Side-chain swaps in a nanobody directed at a DUF2442 protein

The target is a DUF2442 domain-containing protein from Bacteroidales. Its site combines an acidic N-terminal loop, strands bearing aromatic and acidic side chains, and a largely hydrophobic patch involving nearby helices.

Target sequence: MTEDIDLICVTGVEYVKGYTMRLEFSNGKVKLVNFLPLLKGKLFEPLKDLRNFVQFGLTHWALEWYNGADFAPDYLYRNGVEA

Starting nanobody (VHH) sequence: QVQLVESGGGLVQPGGSLRLSCAASGFSLSDSSWKAVGWFRQAPGQGLEAVAAISVRSGNTYYADSVKGRFTISRDNSKNTLYLQMNSLRAEDTAVYYCAARERRSDPRRSGPLYWGQGTLVTVSS

Predicted structure:
């Protein structure tokens, strides 16, 4: 599997606790991502309410929420820590 | 306006080959404001599966394990066309194949829009 960041995809997601999710990536790596520091700006502010935060989906290998907020897989890969 | 038009699908016997084409207009396949271009497929009653992709910036490729070694993705920037060469075809390769392109957003946190073609049907049957 290449390390080309433009081709990386999220292939699995599991809610852990708080604002932390466990993400699987197309290169075989698994990372924990704490989303709280990433929830900046008007689009992401509603997700600081945990009732909204848990309403995520994995669509076309991208993580997104009901209000159109999403995260690029390469961004999550860079901001995650190896589990 | 961004458009992707697939062609080259059809009926082929197991073990045969097909070459799919995707003509792009409204953007250049070499424009690094685009992240990736590639092929997806959907078999009857199944979800969408990523088949192969090319990073616009680097030219590096991705292949699903199910097609690795049999399919080859390529692009011809002078014709602004993406190709999928499919060899050693199997019945399970039967699907509608879609060309897709992902635009890069200015906000690096977010995924860019994903644009789709209309699809071309590949049927592998004896």
């Amino acid at each position: 599997m290449t390390e080309d960041i433009d081709l990386i995809c999220v292939t699995g997601v599991e809610y852990v606790k708080g604002y932390t999710m466990r993400l699987e990536f197309s290169n075989g790596k698994v990372k924990l991502v704490n989303f709280l520091p990433l929830l900046k700006g008007k689009l992401f502010e509603p997700l600081k309410d945990l009732r909204n935060f848990v309403q995520f989906g994995l669509t076309h290998w991208a993580l997104e929420w009901y209000n159109g907020a999403d995260f690029a897989p390469d961004y999550l890969y860079r901001n995650g820590v190896e589990a | 306006q961004v458009q992707l038009v697939e062609s080259g699908g059809g009926l082929v016997q197991p073990g045969g080959s097909l070459r799919l084409s995707c003509a792009a207009s409204g953007f250049s396949l070499s424009d690094s404001s685009w992240k990736a271009v590639g092929w997806f497929r959907q078999a009857p009653g199944q979800g969408l599966e990523a088949v192969a992709a090319i990073s616009v910036r680097s030219g590096n490729t991705y292949y699903a394990d199910s097609v690795k070694g049999r399919f080859t993705i390529s692009r011809d920037n002078s014709k602004n066309t993406l190709y999928l060469q499919m060899n050693s075809l199997r019945a399970e390769d039967t699907a509608v194949y879609y060309c897709a392109a992902r635009e890069r957003r200015s906000d690096p946190r977010r995924s860019g829009p994903l644009y789709w073609g209309q699809g071309t049907l590949v049927t592998v049957s004896s």

Numbering runs sequentially along each chain and follows no antibody scheme. Every structure here, like every gain, loss or unchanged result, is computed rather than measured.

At the start, binder K35 in CDR1 forms a salt bridge with target D74, while binder S58 and N60 in CDR2 hydrogen-bond to target D4. In CDR3, R104 pairs with target D6 and R110 with target D70. Binder R109 lies against target F44, F71 and Y75 and hydrogen-bonds to the backbone of target L38 and K40. Each design is made from the best one so far, called the reference, and compared with it. All swaps are in the binder.

1. With R to Y at position 57 and Y to F at position 62, predicted recognition of the target is poorer. Position 57 loses its marginal contact with target D6, and position 62 grazes target D4 instead of L7. The binder shifts, breaking the salt bridge from its R104 to target D6. That rearrangement may explain the loss, though neither swap is isolated.

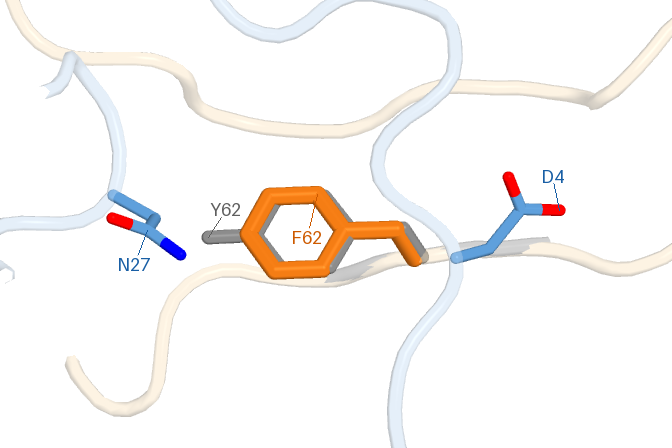
Y to F at position 62 near target D4 and N27, with the old binder laid onto the new pose, the old side chain gray, the new one orange and target residues blue. In every panel, a dashed line is a polar contact in that particular model; only those that persist from model to model count as bonds in the text.

2. Given S to N at position 58, binding is expected to be essentially unaltered, and the reference stays. Serine hydrogen-bonds to target D4, whereas asparagine only brushes it. The bond therefore seems dispensable when the replacement is fairly small and polar.

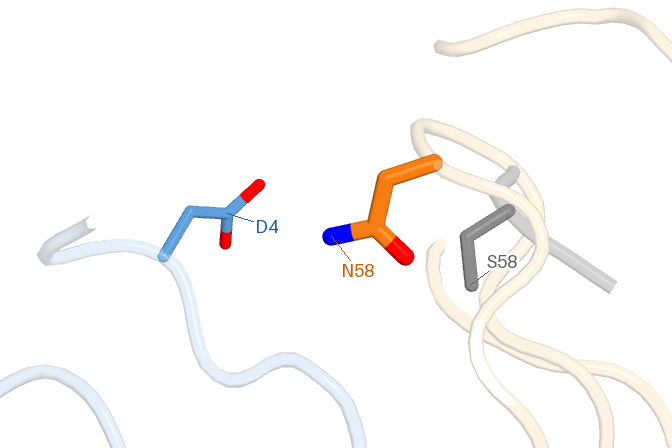
S to N at position 58, beside target D4.

3. With S to T at position 58 and R to S at position 109, the modelled target is engaged less well than by the reference. Threonine preserves the hydrogen bond to target D4. S109 keeps a main-chain bond to target A72 and contact with Y75, but no longer reaches L38, K40, F44 or F71. Shortening the arginine is the likelier cause.

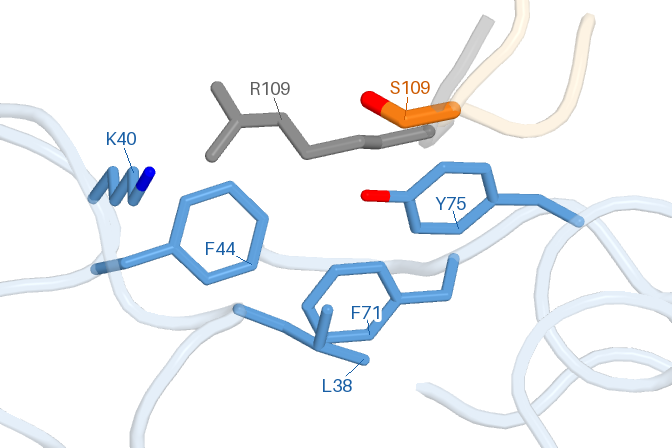
R to S at position 109, with target L38, K40, F44, F71 and Y75.

4. The design carrying K to Y at position 35 and R to Y at position 109 underperforms the reference by a wide margin in predicted binding. No reliable pose emerges, so its contacts are unknown. Tyrosine lacks the charge that K35 offers target D74, and its rigid ring probably cannot reproduce the reach of R109 to the target backbone.

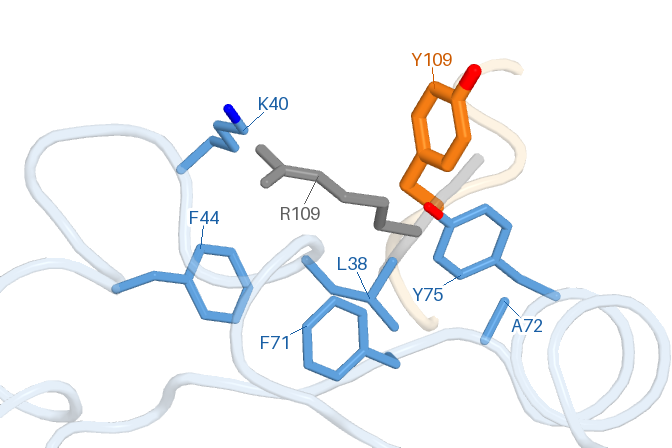
R to Y at position 109, with target L38, K40, F44, F71, A72 and Y75.

5. In the design with S to Y at position 58, computed recognition is poorer. The hydrogen bond to target D4 gives way to a ring resting against D4 and D6. Since asparagine loses the same bond without penalty, the trouble is probably aromatic bulk beside these carboxylates, which favor water or polar partners.

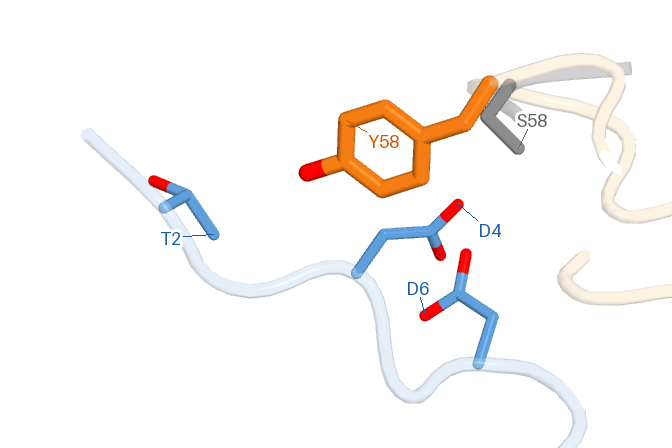
S to Y at position 58, with target T2, D4 and D6.

6. Given S to T at position 28 and W to Y at position 34, expected binding is about the same, and neither swap is kept. These CDR1 positions make no persistent contact with the target before or after, which fits their tolerance of conservative changes.

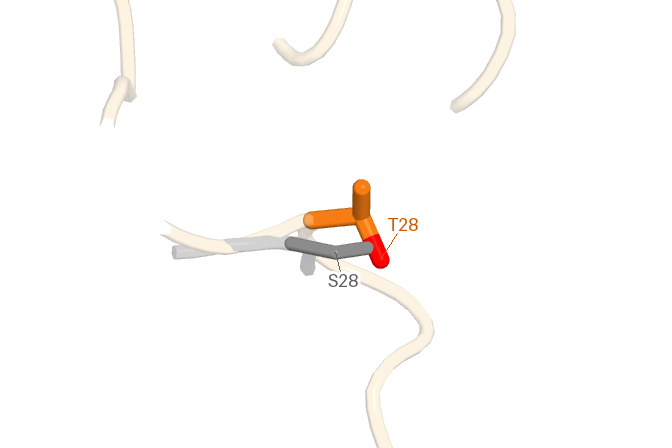
S to T at position 28, with no target residue near enough to draw.

7. With R to V at position 109 and L to Q at position 114 in place, predicted engagement is worse than for the reference. The binder cannot be placed with confidence. Valine is hydrophobic but short, and has no side-chain donor for the target backbone at L38 and K40. Glutamine may also disturb the packing that L114 provides against target H60.

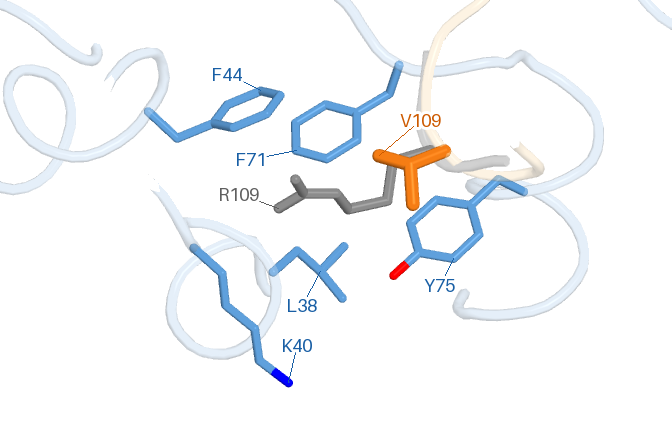
R to V at position 109, with target L38, K40, F44, F71 and Y75.

8. Combining K to S at position 35 with A to G at position 36 gives modelled binding that falls far below the reference. There is no dependable pose to inspect. In the reference, K35 lies against target D6 and pairs with D74, while binder A36 only skims target D6 and L7. Removing the lysine's charge and reach is a plausible cause, although the swaps are not separated.

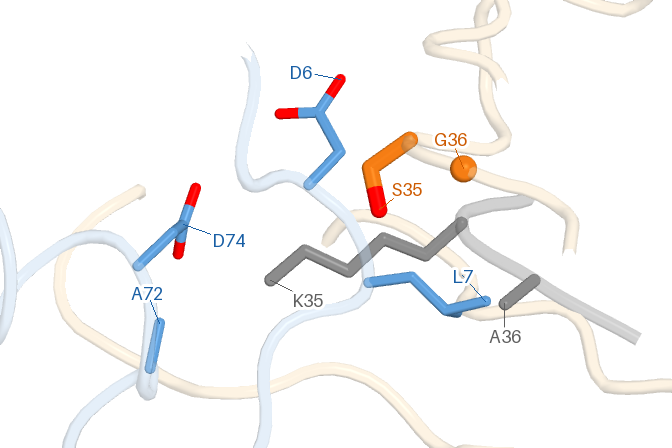
K to S at position 35 and A to G at position 36, with target D6, L7, A72 and D74.

9. With S to R at position 55 and R to D at position 109, predicted recognition is much poorer. The geometry of the complex is uncertain. Aspartate would bring a short, negative side chain to the target's aromatic patch, unable to donate hydrogen bonds to backbone carbonyls. Arginine at position 55 might also crowd target L7, against which the serine sits.

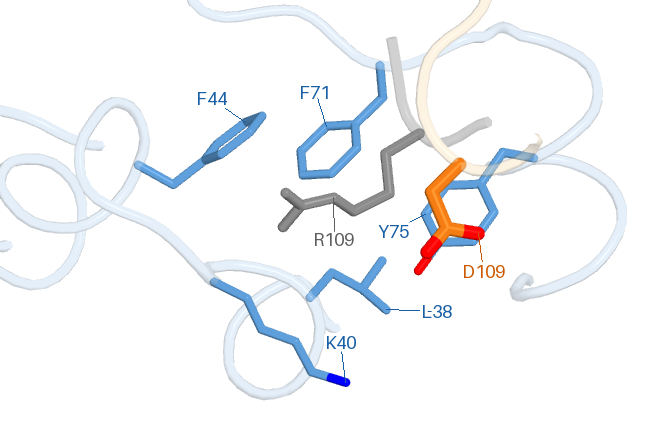
R to D at position 109, with target L38, K40, F44, F71 and Y75.

10. Given K to G at position 35 and N to S at position 60, binding is expected to be greatly diminished. No trustworthy pose results. Glycine removes the side chain that pairs with target D74, and serine shortens the one that hydrogen-bonds to target D4. Designs 4, 8 and 10 together suggest that binder K35 matters, though each carries a second swap.

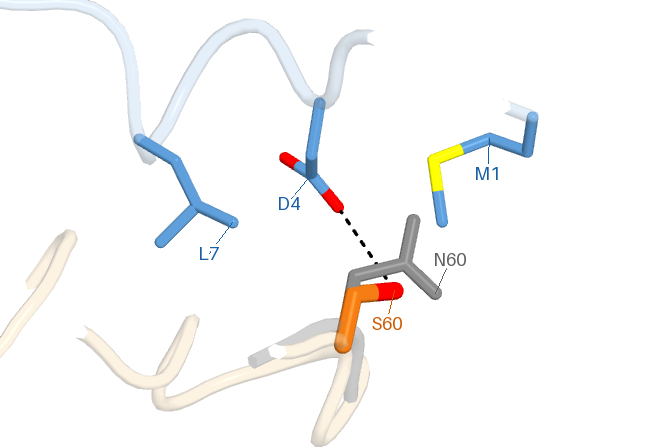
N to S at position 60, with target M1, D4 and L7.

11. With A to G at position 53 and S to F at position 58, the target is predicted to be engaged less well. Position 53 still grazes target L7, but F58 finds no lasting partner. The pose moves, separating binder N60 from its bond to target D4 and binder R104 from its bridge to target D6. As in design 5, a ring at position 58 seems ill suited.

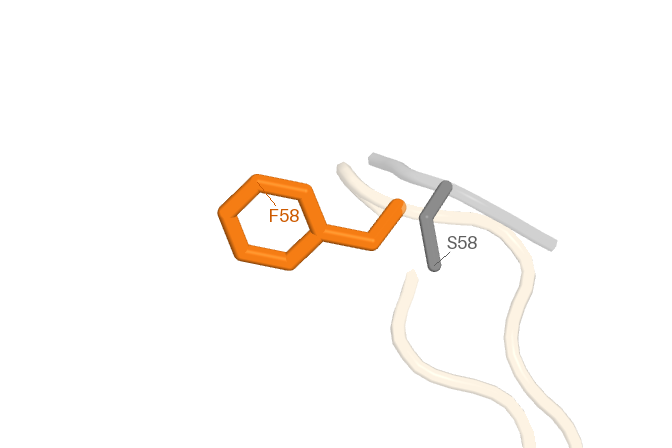
S to F at position 58, with the old binder laid onto the new pose and no target residue near enough to draw.

12. The design with S to L at position 58 and R to N at position 104 greatly underperforms the reference in computed binding. Its placement is unresolved. Leucine's side chain cannot hydrogen-bond to target D4, and asparagine cannot form a salt bridge with target D6, so the acidic loop probably loses polar support from both CDR2 and CDR3.

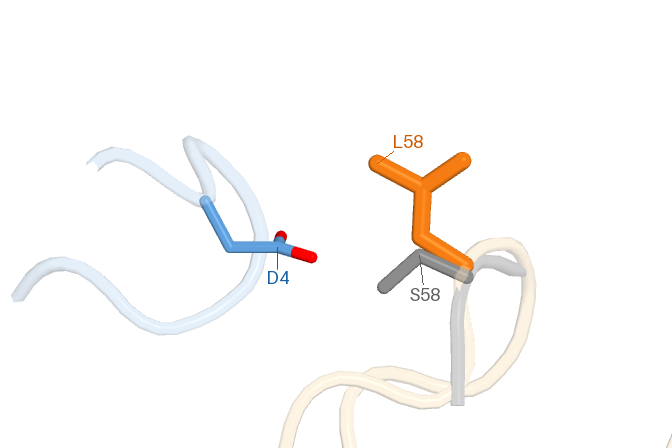
S to L at position 58 beside target D4, with the variant laid onto the earlier design's pose.

13. In the design with A to K at position 53 and E to R at position 103, predicted recognition is better, and it becomes the reference. Where alanine only brushes target L7, lysine reaches its backbone and forms a hydrogen bond. Position 103 has no stable contact in either form. Both swaps make the binder more positive, which may suit this acidic site, so neither takes sole credit.

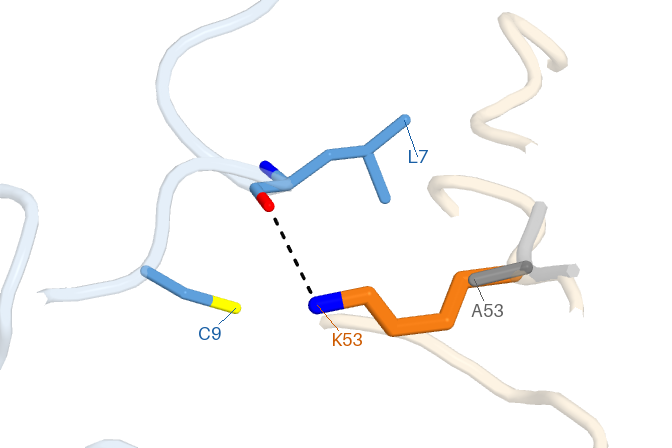
A to K at position 53, with target L7 and C9.

14. Given K to I at position 53 and S to N at position 58, expected binding is diminished. Isoleucine loses the bond to the target L7 backbone and merely skims L7 and C9. Hydrogen bonds from binder position 58 to target D4 and from binder S111 to target D70 also go. Because N58 is neutral in design 2, losing the lysine is the likelier cause.

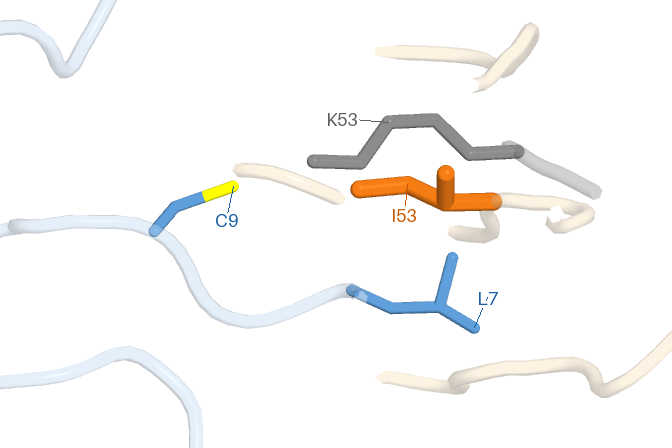
K to I at position 53, with target L7 and C9.

15. With K to Y at position 53 in place, modelled engagement is worse than for the reference. Tyrosine keeps a hydrogen bond to the target L7 backbone and adds packing there, although binder S111 loses a bond to target D70. Bonding to L7 is evidently not enough, and lysine's charge or flexibility probably matters too.

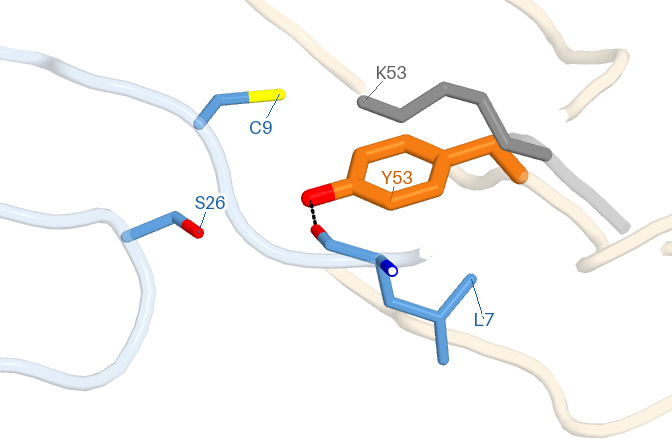
K to Y at position 53, with target L7, C9 and S26.

16. The design with N to G at position 60 outperforms the reference in predicted binding and replaces it, retaining K53 and R103. Asparagine's hydrogen bond and packing with target D4 give way to glancing contact with D4 and L7. These contacts do not explain the gain. Glycine may allow CDR2 a more relaxed backbone conformation.

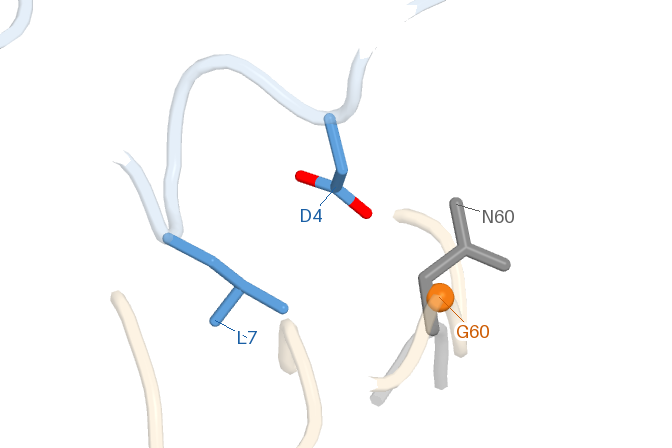
N to G at position 60, with target D4 and L7.

17. With S to N at position 33 and R to T at position 102, computed recognition is poorer. Neither position contacts the target consistently, before or after. Elsewhere, binder R57 gains a salt bridge to target D4, but binder S55 and S111 lose hydrogen bonding to target D6 and D70, respectively. The effect appears indirect, perhaps through loop shape or reduced positive charge.

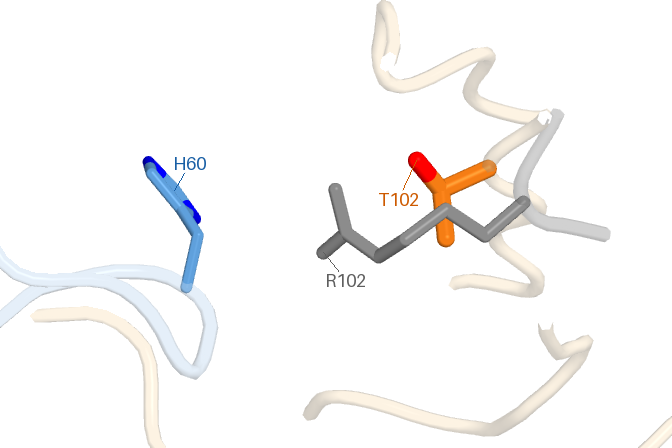
R to T at position 102, near target H60.

18. Given A to G at position 36 and R to P at position 105, binding is expected to improve, and both swaps join the reference. Position 36 still grazes target L7, and position 105 has no regular partner in either form. Binder S58 settles against target D4, while binder S55 loses a bond to target D6. These small changes leave the gain unexplained, although proline might steady CDR3. G36 is at least tolerable here, which further implicates the loss of K35 in design 8.

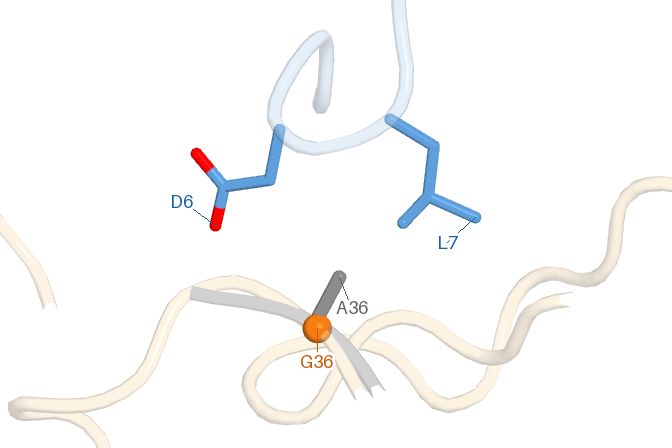
A to G at position 36, with target D6 and L7.

Design 18 is the best overall, with predicted binding far better than at the start and a confidently modelled interface. It carries the new residues G36, K53, G60, R103 and P105.

Final sequence: QVQLVESGGGLVQPGGSLRLSCAASGFSLSDSSWKGVGWFRQAPGQGLEAVAKISVRSGGTYYADSVKGRFTISRDNSKNTLYLQMNSLRAEDTAVYYCAARRRPSDPRRSGPLYWGQGTLVTVSS

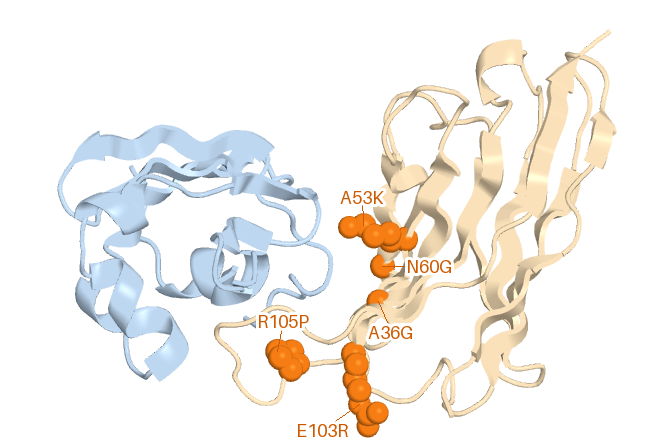
The whole final complex, with the target pale blue, the binder pale orange and side chains that differ from the start as orange spheres.

The predictions favor long, positive binder side chains facing the target's acidic residues: K35 for target D74, R104 for target D6 and R110 for target D70. In the final model, binder R57 also pairs with target D4 and D6, despite lying near the like charge of target R78. Arginine appears especially suited to position 109, where it can lie along target F44, F71 and Y75 while bonding to the backbone beyond. Support for these residues comes from contacts and paired swaps, and for R110 from contacts alone. Binder F40, A50, R102, L114 and W116 complete the interface by packing around target H60 and W61.

In CDR2, the predictions favor lysine at position 53, which in the final model rests on target L7 and hydrogen-bonds to target H60. They also favor a small polar residue at 58 and glycine at 60. G36 and P105 are supported only as a pair, and R103 only alongside K53. They argue against bulky aromatic or hydrophobic residues at 58, isoleucine or tyrosine at 53, and removal of the basic side chains at 35, 104 and 109.